# Reading an antibody interface on a YopX domain protein

The surface this antibody Fv covers belongs to a YopX protein domain-containing protein from Flavobacteriia. It combines strands bearing hydrophobic and charged side chains, a loop rich in aromatic rings, and another loop region presenting phenylalanine, arginine and proline. All structures and binding effects here, however reasonable they look, are computed rather than measured.

Target sequence: MTLPDEKRFRLRKDERVVGYMRQLGKESYFFSKDSFWWTGRKIQYEQIDEWTGYFDKNRSPIYEWDIIHFKVDPDGQSEEGVVLWESNQKRFVIRKVREAIHFPFETDGLQLFDQRQLEVFSYLFINPELIDDLGLSDS

Starting design: VH: EVQLVQSGAEVKKPGSSVKVSCKASGGTFSDSIINWVRQAPGQGLEWMGGILLEFGITNYAQKFQGRVTITADESTSTAYMELSSLRSEDTAVYFCARGPVVPPGDSYIWGQGTMVTVSS VL: QSVLTQPPSASGTPGLRVTISCSGSSSNSGDYIFNWYQHLPGTAPKLLIHSDNKRPSGVPDRFSGSKSGTSASLAISGLQSEDEADYYCAANDNRLKAKVFGGGTKLTVL

Structure prediction before any mutation:
């Protein structure tokens, strides 16, 4: 059962994933790296990546700082984008790797991408040159 | 109302396999953990393994690693446990149990149990 | 050998209080989160306590749980004859990557 107020996070120490957290209201629940084991205690971490609420074509959750293949047109060419939080609009977006073009996951409640159009294949936190190119190095 | 209904009792020969089903009715199937627990005659409860349904991630108790396979079919809201290379010691009642991932509770709804008898 | 140790039996008097202990291995320094199950012969187990001390809806408040370190306790106050059952503690063991059950305690109401 997916709860409406649940938030999910990937937990990192820099390039290393150390676990996951689900937050329901004021309560936080921590899980091992395989997502299966409730640890019963807080996992120490340095960064978090929030789950966008969306899955890719392999049923993998899409998190902030994922690098994905995506198709604007379902029958069109696959492109590469980085998943980022857009603070001024308070939403997750797909930023093209080589262009300053953003696509939200939804507009006015309408989902813009079917999960079959999305595929996680890498992560920003293991791509330091791209972090630098996007101006995210001192976050 | 949420319920788990398991397949019926089975009598098996040593060396064969058994596949027990566990069908959920009511409620949301996909954001759950399904665990399989057995109880041999005169013994306590023993965890065999489980599946995190949303991702299809499985984990098995070391004792059963290599002999147990847990799967699920979301379209029919049914989980399965298959135990191979059966021995007389595998005679037991097999339970499935469903609980939410968050808040973590191991299991709050149990199936009725499936008696599996292994005899020659 | 069970990772969680329970006394094999316990007895109590109707109307009074009984406690059932559950001890984790001293070699496991992790925090356990304990569940308790009631198991009546011929039926499915029933969840009594989750998250150490929380009761699911429909469980009477005379059942309570507590935790101290790697040990847990189930208390039953106002003991009734229908409380005669097997009681199991359970937890996730992160070292073993397994869910573990105690050996069970047969409660007799005298």
């Amino acid at each position: 059962m997916t709860l409406p107020d649940e938030k999910r996070f990937r937990l990192r120490k820099d390039e290393r994933v150390v676990g996951y957290m689900r937050q329901l209201g004021k309560e936080s629940y921590f899980f091992s790296k395989d997502s299966f084991w409730w640890t019963g205690r807080k996992i120490q971490y340095e960064q978090i990546d929030e789950w966008t609420g969306y899955f890719d074509k392999n049923r993998s959750p899409i998190y902030e700082w994922d690098i994905i293949h995506f198709k604007v047109d379902p029958d069109g060419q696959s492109e590469e984008g980085v998943v980022l939080w857009e603070s001024n609009q308070k939403r997750f977006v797909i930023r093209k790797v080589r262009e300053a073009i953003h696509f939200p996951f939804e507009t006015d409640g309408l989902q813009l991408f079917d999960q079959r159009q999305l595929e996680v294949f890498s992560y920003l936190f293991i791509n330091p040159e791209l972090i630098d190119d996007l101006g995210l190095s001192d976050s | 109302e949420v319920q788990l209904v398991q397949s019926g009792a089975e009598v098996k020969k040593p060396g064969s396999s058994v596949k027990v089903s566990c069908k959920a009715s009511g409620g949301t199937f996909s954001d759950s953990i399904i665990n399989w627990v057995r109880q041999a005659p005169g013994q306590g409860l023993e965890w065999m393994g489980g599946i995190l349904l949303e991702f299809g991630i499985t984990n098995y108790a070391q004792k059963f690693q290599g002999r147990v396979t847990i799967t699920a079919d979301e379209s029919t809201s049914t989980a399965y446990m298959e135990l191979s290379s059966l021995r007389s010691e595998d005679t037991a009642v097999y339970f499935c149990a469903r609980g939410p991932v968050v808040p973590p509770g191991d299991s709050y709804i149990w199936g009725q149990g499936t008696m599996v008898t292994v005899s020659s | 050998q069970s990772v969680l140790t329970q006394p094999p039996s316990a007895s109590g008097t109707p109307g009074l209080r009984v406690t059932i202990s559950c001890s984790g291995s001293s070699s496991n320094s992790g925090d356990y989160i304990f569940n308790w199950y009631q198991h009546l012969p011929g039926t499915a187990p029933k969840l009594l306590i989750h998250s150490d001390n929380k009761r699911p809806s429909g469980v009477p408040d005379r059942f309570s749980g507590s935790k101290s370190g790697t040990s847990a306790s189930l208390a039953i106050s106002g003991l009734q004859s229908e409380d005669e059952a097997d009681y199991y503690c359970a937890a996730n063991d992160n070292r073993l990557k397994a869910k573990v059950f105690g050996g069970g305690t047969k409660l007799t109401v005298l």

Numbering runs sequentially along each chain, and antibody residues are marked VH or VL. Each mutant is compared with the reference, the best design so far.

## Along the aromatic loop

Q: What does VL N94D, in CDR-L3, do to the starting design?

A: Predicted affinity is higher. VL Asn94 only grazes target Trp37, Trp38 and Thr39, whereas the aspartate rests against Trp37 and forms a salt bridge with target Arg41. The side chains are nearly the same size, so the new charge pairing is the likely benefit. This mutant becomes the reference.

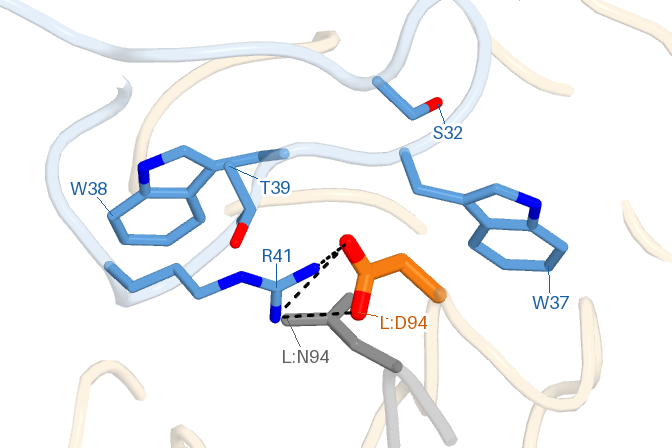
VL N94D, with the old side chain in gray, the new in orange, and target residues including Trp37, Thr39 and Arg41 in blue. These views use one predicted model apiece and draw its polar contacts as dashes; the text follows the consensus of the predictions, so the two can differ.

Q: How does VH I57L, in CDR-H2, fare?

A: It comes out ahead in the prediction and is carried forward. The isoleucine lies against target Phe36, while the leucine only brushes target Asp34, Ser35 and Phe36. Elsewhere, VL Lys97 gains contact with target Trp37. The lighter local contacts do not explain the gain.

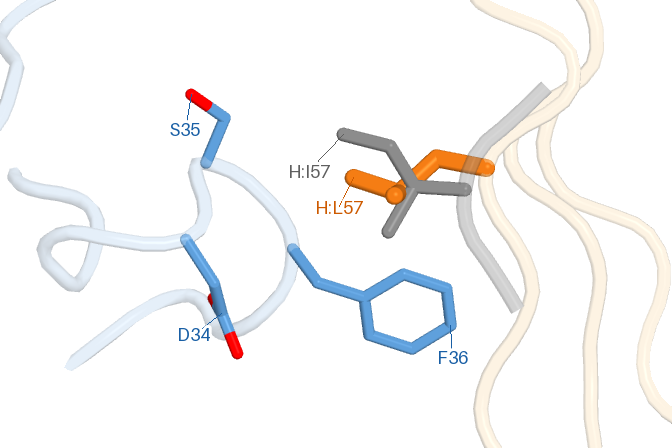
VH I57L beside target Asp34, Ser35 and Phe36.

## The strand face and neighboring loops

Q: What follows from VH V102S, in CDR-H3?

A: Predicted binding is greatly reduced, and the reference stands. VH Val102 sits against target Arg22, Leu24 and Tyr29. The serine mutant cannot be placed reliably, so its contacts are unknown. A small polar side chain is plausibly a poor cover for this largely hydrophobic patch.

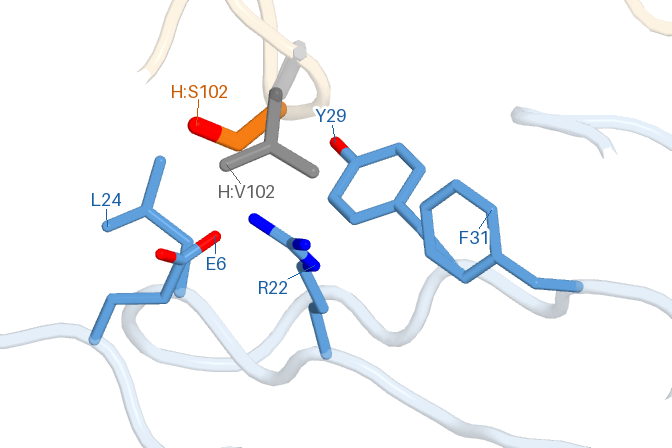
VH V102S with target Arg22, Leu24, Tyr29 and Phe31.

Q: VH F55Y adds a hydroxyl to a CDR-H2 ring. What is the effect?

A: The substitution is predicted to boost binding and joins the reference. Tyrosine keeps the phenylalanine's contacts with target Phe55 and Pro61, reaches target Ser35, and hydrogen-bonds to target Arg8. These additions apparently outweigh losses in CDR-H3, where VH Val102 leaves target Arg22 and VH Pro104 leaves target Tyr29 and Trp38.

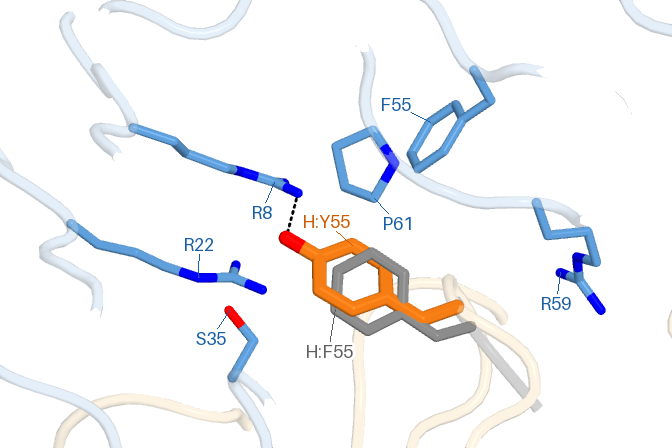
VH F55Y among target Arg8, Ser35, Phe55 and Pro61.

Q: Where does VH G56N, at the next position, place?

A: It scores about level with the reference and is not kept. Glycine scarcely meets target Arg59, and asparagine settles against it. However, VH Leu57 loses the contact it has with target Phe36 in the current reference, and VL Lys97 loses a salt bridge to target Asp34. The changes may offset one another.

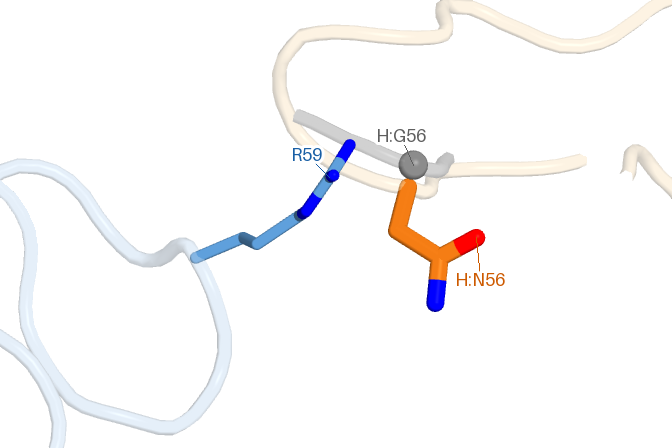
VH G56N next to target Arg59.

Q: What happens with VH V102F, in CDR-H3?

A: Predicted binding is essentially unchanged, so valine stays. In this reference the valine contacts target Leu24 and Tyr29, while the phenylalanine covers target Arg22, Tyr29 and Phe31. The backbones of VL Asp31 and target Gly40 also form a hydrogen bond, and VL Lys97 picks up target Trp37. The patch seems to accept a larger hydrophobic group, but added contacts need not raise predicted affinity.

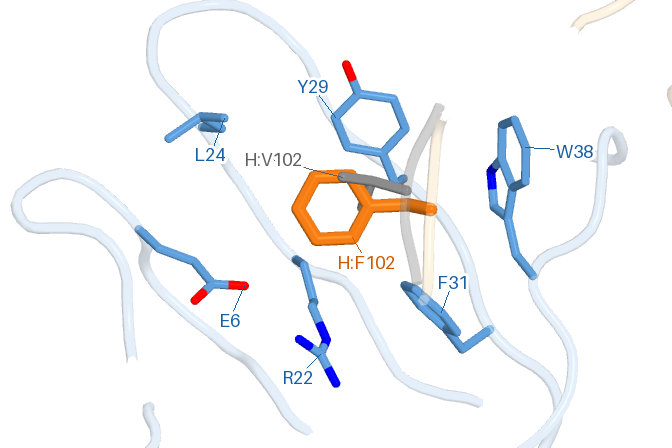
VH V102F with target Arg22, Leu24, Tyr29 and Phe31.

## Around target Phe36

Q: How does VH T58I, in CDR-H2, compare?

A: It scores above the reference in the prediction and replaces it. Threonine has no consistent target contact, and isoleucine merely skims target Phe36, while VL Lys97 gains contact with target Trp37. That lysine contact also appears with the neutral VH V102F, so it is a weak explanation. An effect on loop shape is possible, but the cause is unclear.

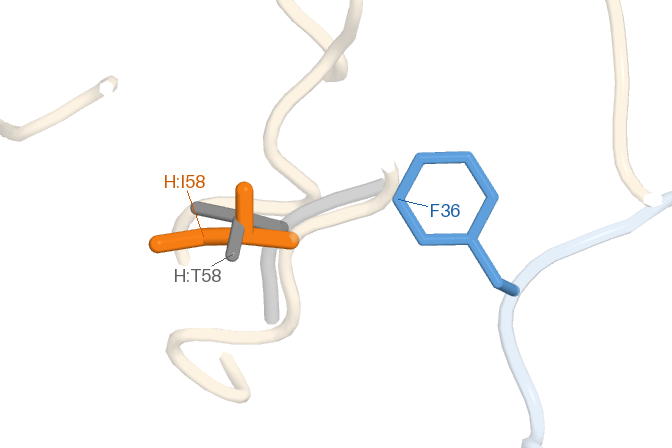
VH T58I near target Phe36.

Q: What comes of VH L52E, in the same CDR?

A: Predicted affinity is lower, and leucine is retained. Both side chains lie against target Phe36, but a carboxylate probably suits that nonpolar ring less well. In addition, VH Tyr55 loses the hydrogen bond it makes to target Arg22 in the current reference, and VH Val102 parts from target Phe31.

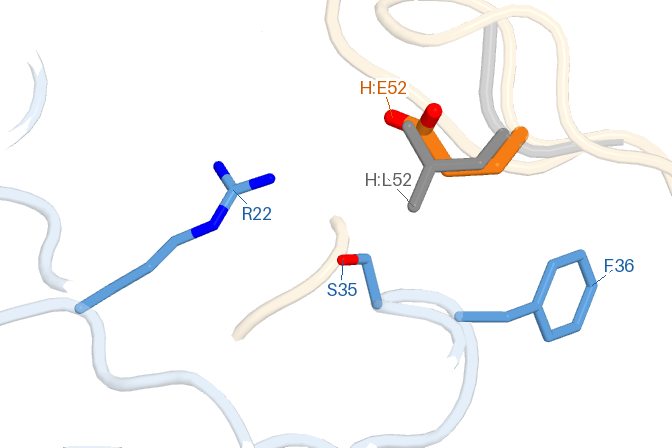
VH L52E with target Arg22, Ser35 and Phe36.

## On either side of target Arg22

Q: What does VH V102L do in CDR-H3?

A: Predicted affinity holds about steady, and the reference is kept. Leucine preserves the valine's contacts with target Arg22, Tyr29 and Phe31 and adds target Leu24. Together with the serine and phenylalanine mutants, this suggests that hydrophobic character matters more here than exact size.

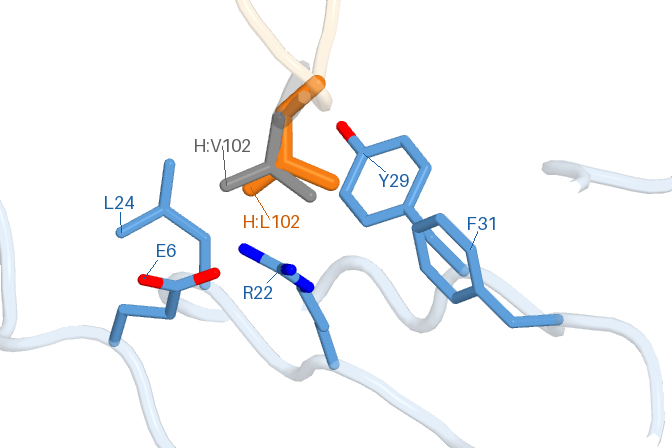
VH V102L beside target Arg22, Leu24, Tyr29 and Phe31.

Q: How does VH Y55V, in CDR-H2, turn out?

A: It comes out far behind in the prediction and is dropped. Tyrosine hydrogen-bonds to target Arg8 and Arg22 and nestles against target Ser35, Phe55 and Pro61. Valine keeps only Pro61, presumably because it lacks both the reach and the hydroxyl. Farther away, VL Asp94 loses its salt bridge to target Arg41, and VL Lys97 leaves target Trp37.

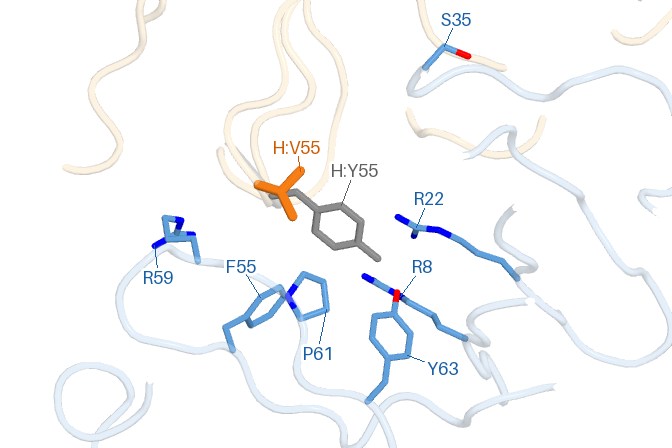
VH Y55V among target Arg8, Arg22, Ser35, Phe55 and Pro61.

Q: What is the result of VH V101W, in CDR-H3?

A: The substitution is predicted to diminish binding sharply, so valine remains. Valine contacts target Arg22 and Phe31, and tryptophan extends to target Leu24 and Tyr29 as well. Yet the salt bridge between VL Asp94 and target Arg41 disappears. The bulky ring may shift how the whole Fv sits, costing more than it adds locally.

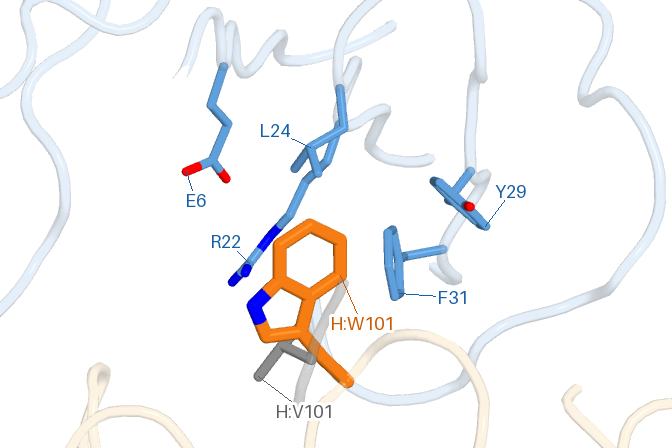
VH V101W with target Arg22, Leu24, Tyr29 and Phe31.

## Along CDR-H2

Q: Where does VH L53Q place?

A: It is roughly tied with the reference in the prediction and is not adopted. Leucine and glutamine both make a backbone hydrogen bond to target Arg59, which may be why the side chain matters little. VH Glu74 loses its salt bridge to that arginine, and VH Val102 loses contact with target Phe31, without evident net cost.

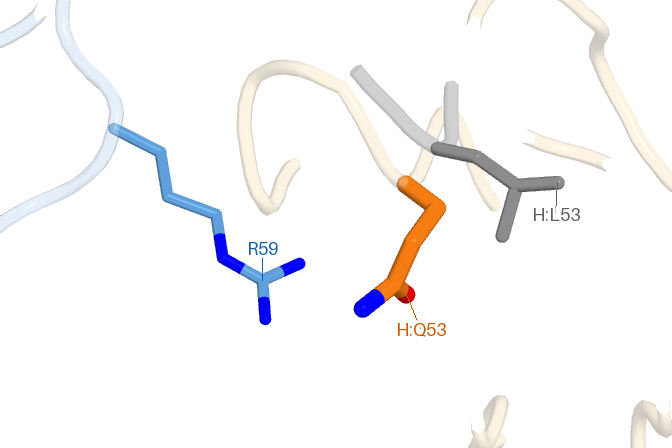
VH L53Q next to target Arg59.

Q: What is the effect of VH I51V?

A: Predicted binding is about the same, and isoleucine stays. Either residue makes only glancing contact with target Phe36, so trimming a carbon probably changes little at the interface.

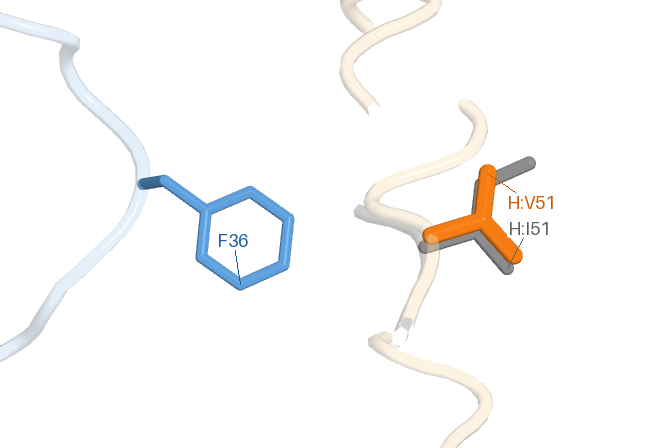
VH I51V near target Phe36.

Q: How does VH Y55W fare?

A: Predicted affinity is much lower, and tyrosine is retained. Tryptophan contacts target Tyr20 and Pro61, giving up the tyrosine's hydrogen bonds to target Arg8 and Arg22 and its fit against target Ser35 and Phe55. VL Lys97 gains contact with target Asp34, but it and VL Asp94 leave target Trp37, and VH Val102 leaves target Phe31. Aromatic character alone seems insufficient: the site appears to prefer a single ring tipped with a hydroxyl.

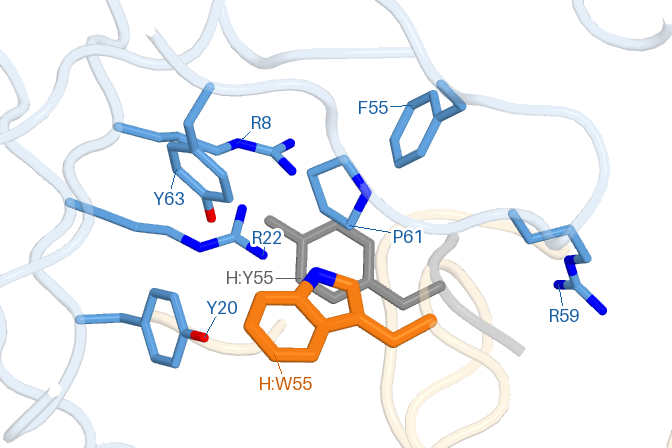
VH Y55W among target Arg8, Tyr20, Arg22, Phe55 and Pro61.

Q: What follows from VH G50N?

A: The mutant scores far below the reference in the prediction and is set aside. Glycine lightly touches target Phe36, and asparagine instead grazes target Trp37. VL Lys97 loses contact with that tryptophan, although VL Arg95 also moves clear of the like-charged target Arg41. These contacts hardly explain so large a drop; there may be too little room for this side chain.

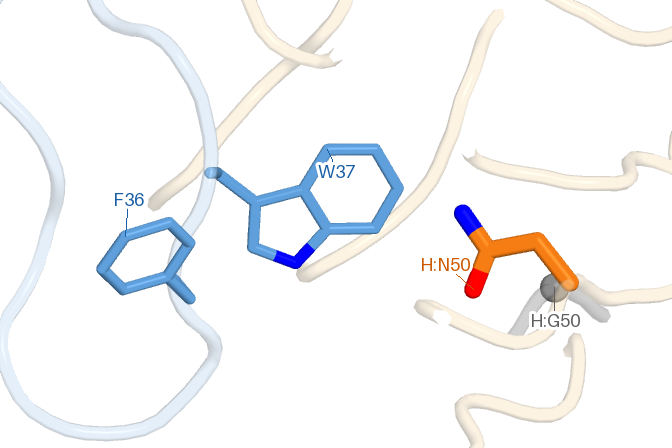
VH G50N beside target Phe36 and Trp37.

## The whole interface

The best design carries VH F55Y/I57L/T58I and VL N94D. Its predicted binding is greatly improved over the start, and its interface is modelled with confidence.

Final design: VH: EVQLVQSGAEVKKPGSSVKVSCKASGGTFSDSIINWVRQAPGQGLEWMGGILLEYGLINYAQKFQGRVTITADESTSTAYMELSSLRSEDTAVYFCARGPVVPPGDSYIWGQGTMVTVSS VL: QSVLTQPPSASGTPGLRVTISCSGSSSNSGDYIFNWYQHLPGTAPKLLIHSDNKRPSGVPDRFSGSKSGTSASLAISGLQSEDEADYYCAANDDRLKAKVFGGGTKLTVL

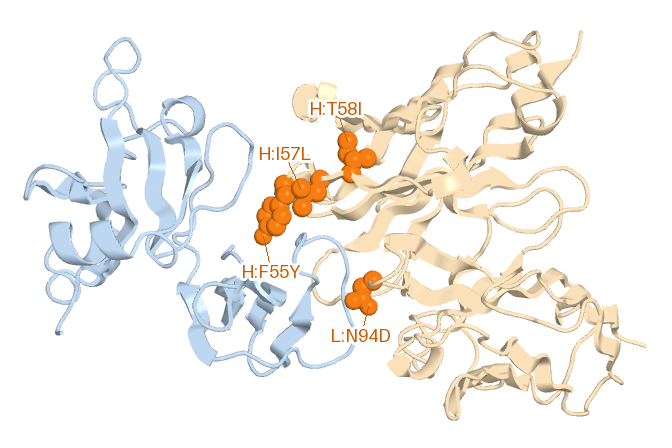
The final complex, with the target in pale blue, the binder in pale orange, and side chains that differ from the start as orange spheres.

The predictions favor a binder that covers this target's exposed rings and gives its arginines polar partners. Tyrosine is the best residue tried at VH 55, where it does both. Acidic side chains meet the arginines: VH Glu54 pairs with target Arg8 and Arg22, VH Glu74 with target Arg59, and VL Asp31 and Asp94 with target Arg41. Of these, only VL Asp94 is tested directly.

On the strand face, the predictions favor compact valine at VH 101 and a hydrophobic residue at VH 102, where valine, leucine and phenylalanine perform alike. On the aromatic loop, they favor nonpolar VH Leu52 against target Phe36, while VH Trp47, VH Asn59 and CDR-L3 surround target Trp37. VH Leu57 and Ile58 also help in the models, for less obvious reasons.

The choices predicted to reduce binding, and so to avoid, are asparagine in place of VH Gly50, glutamate at VH 52, valine or tryptophan at VH 55, tryptophan at VH 101 and serine at VH 102.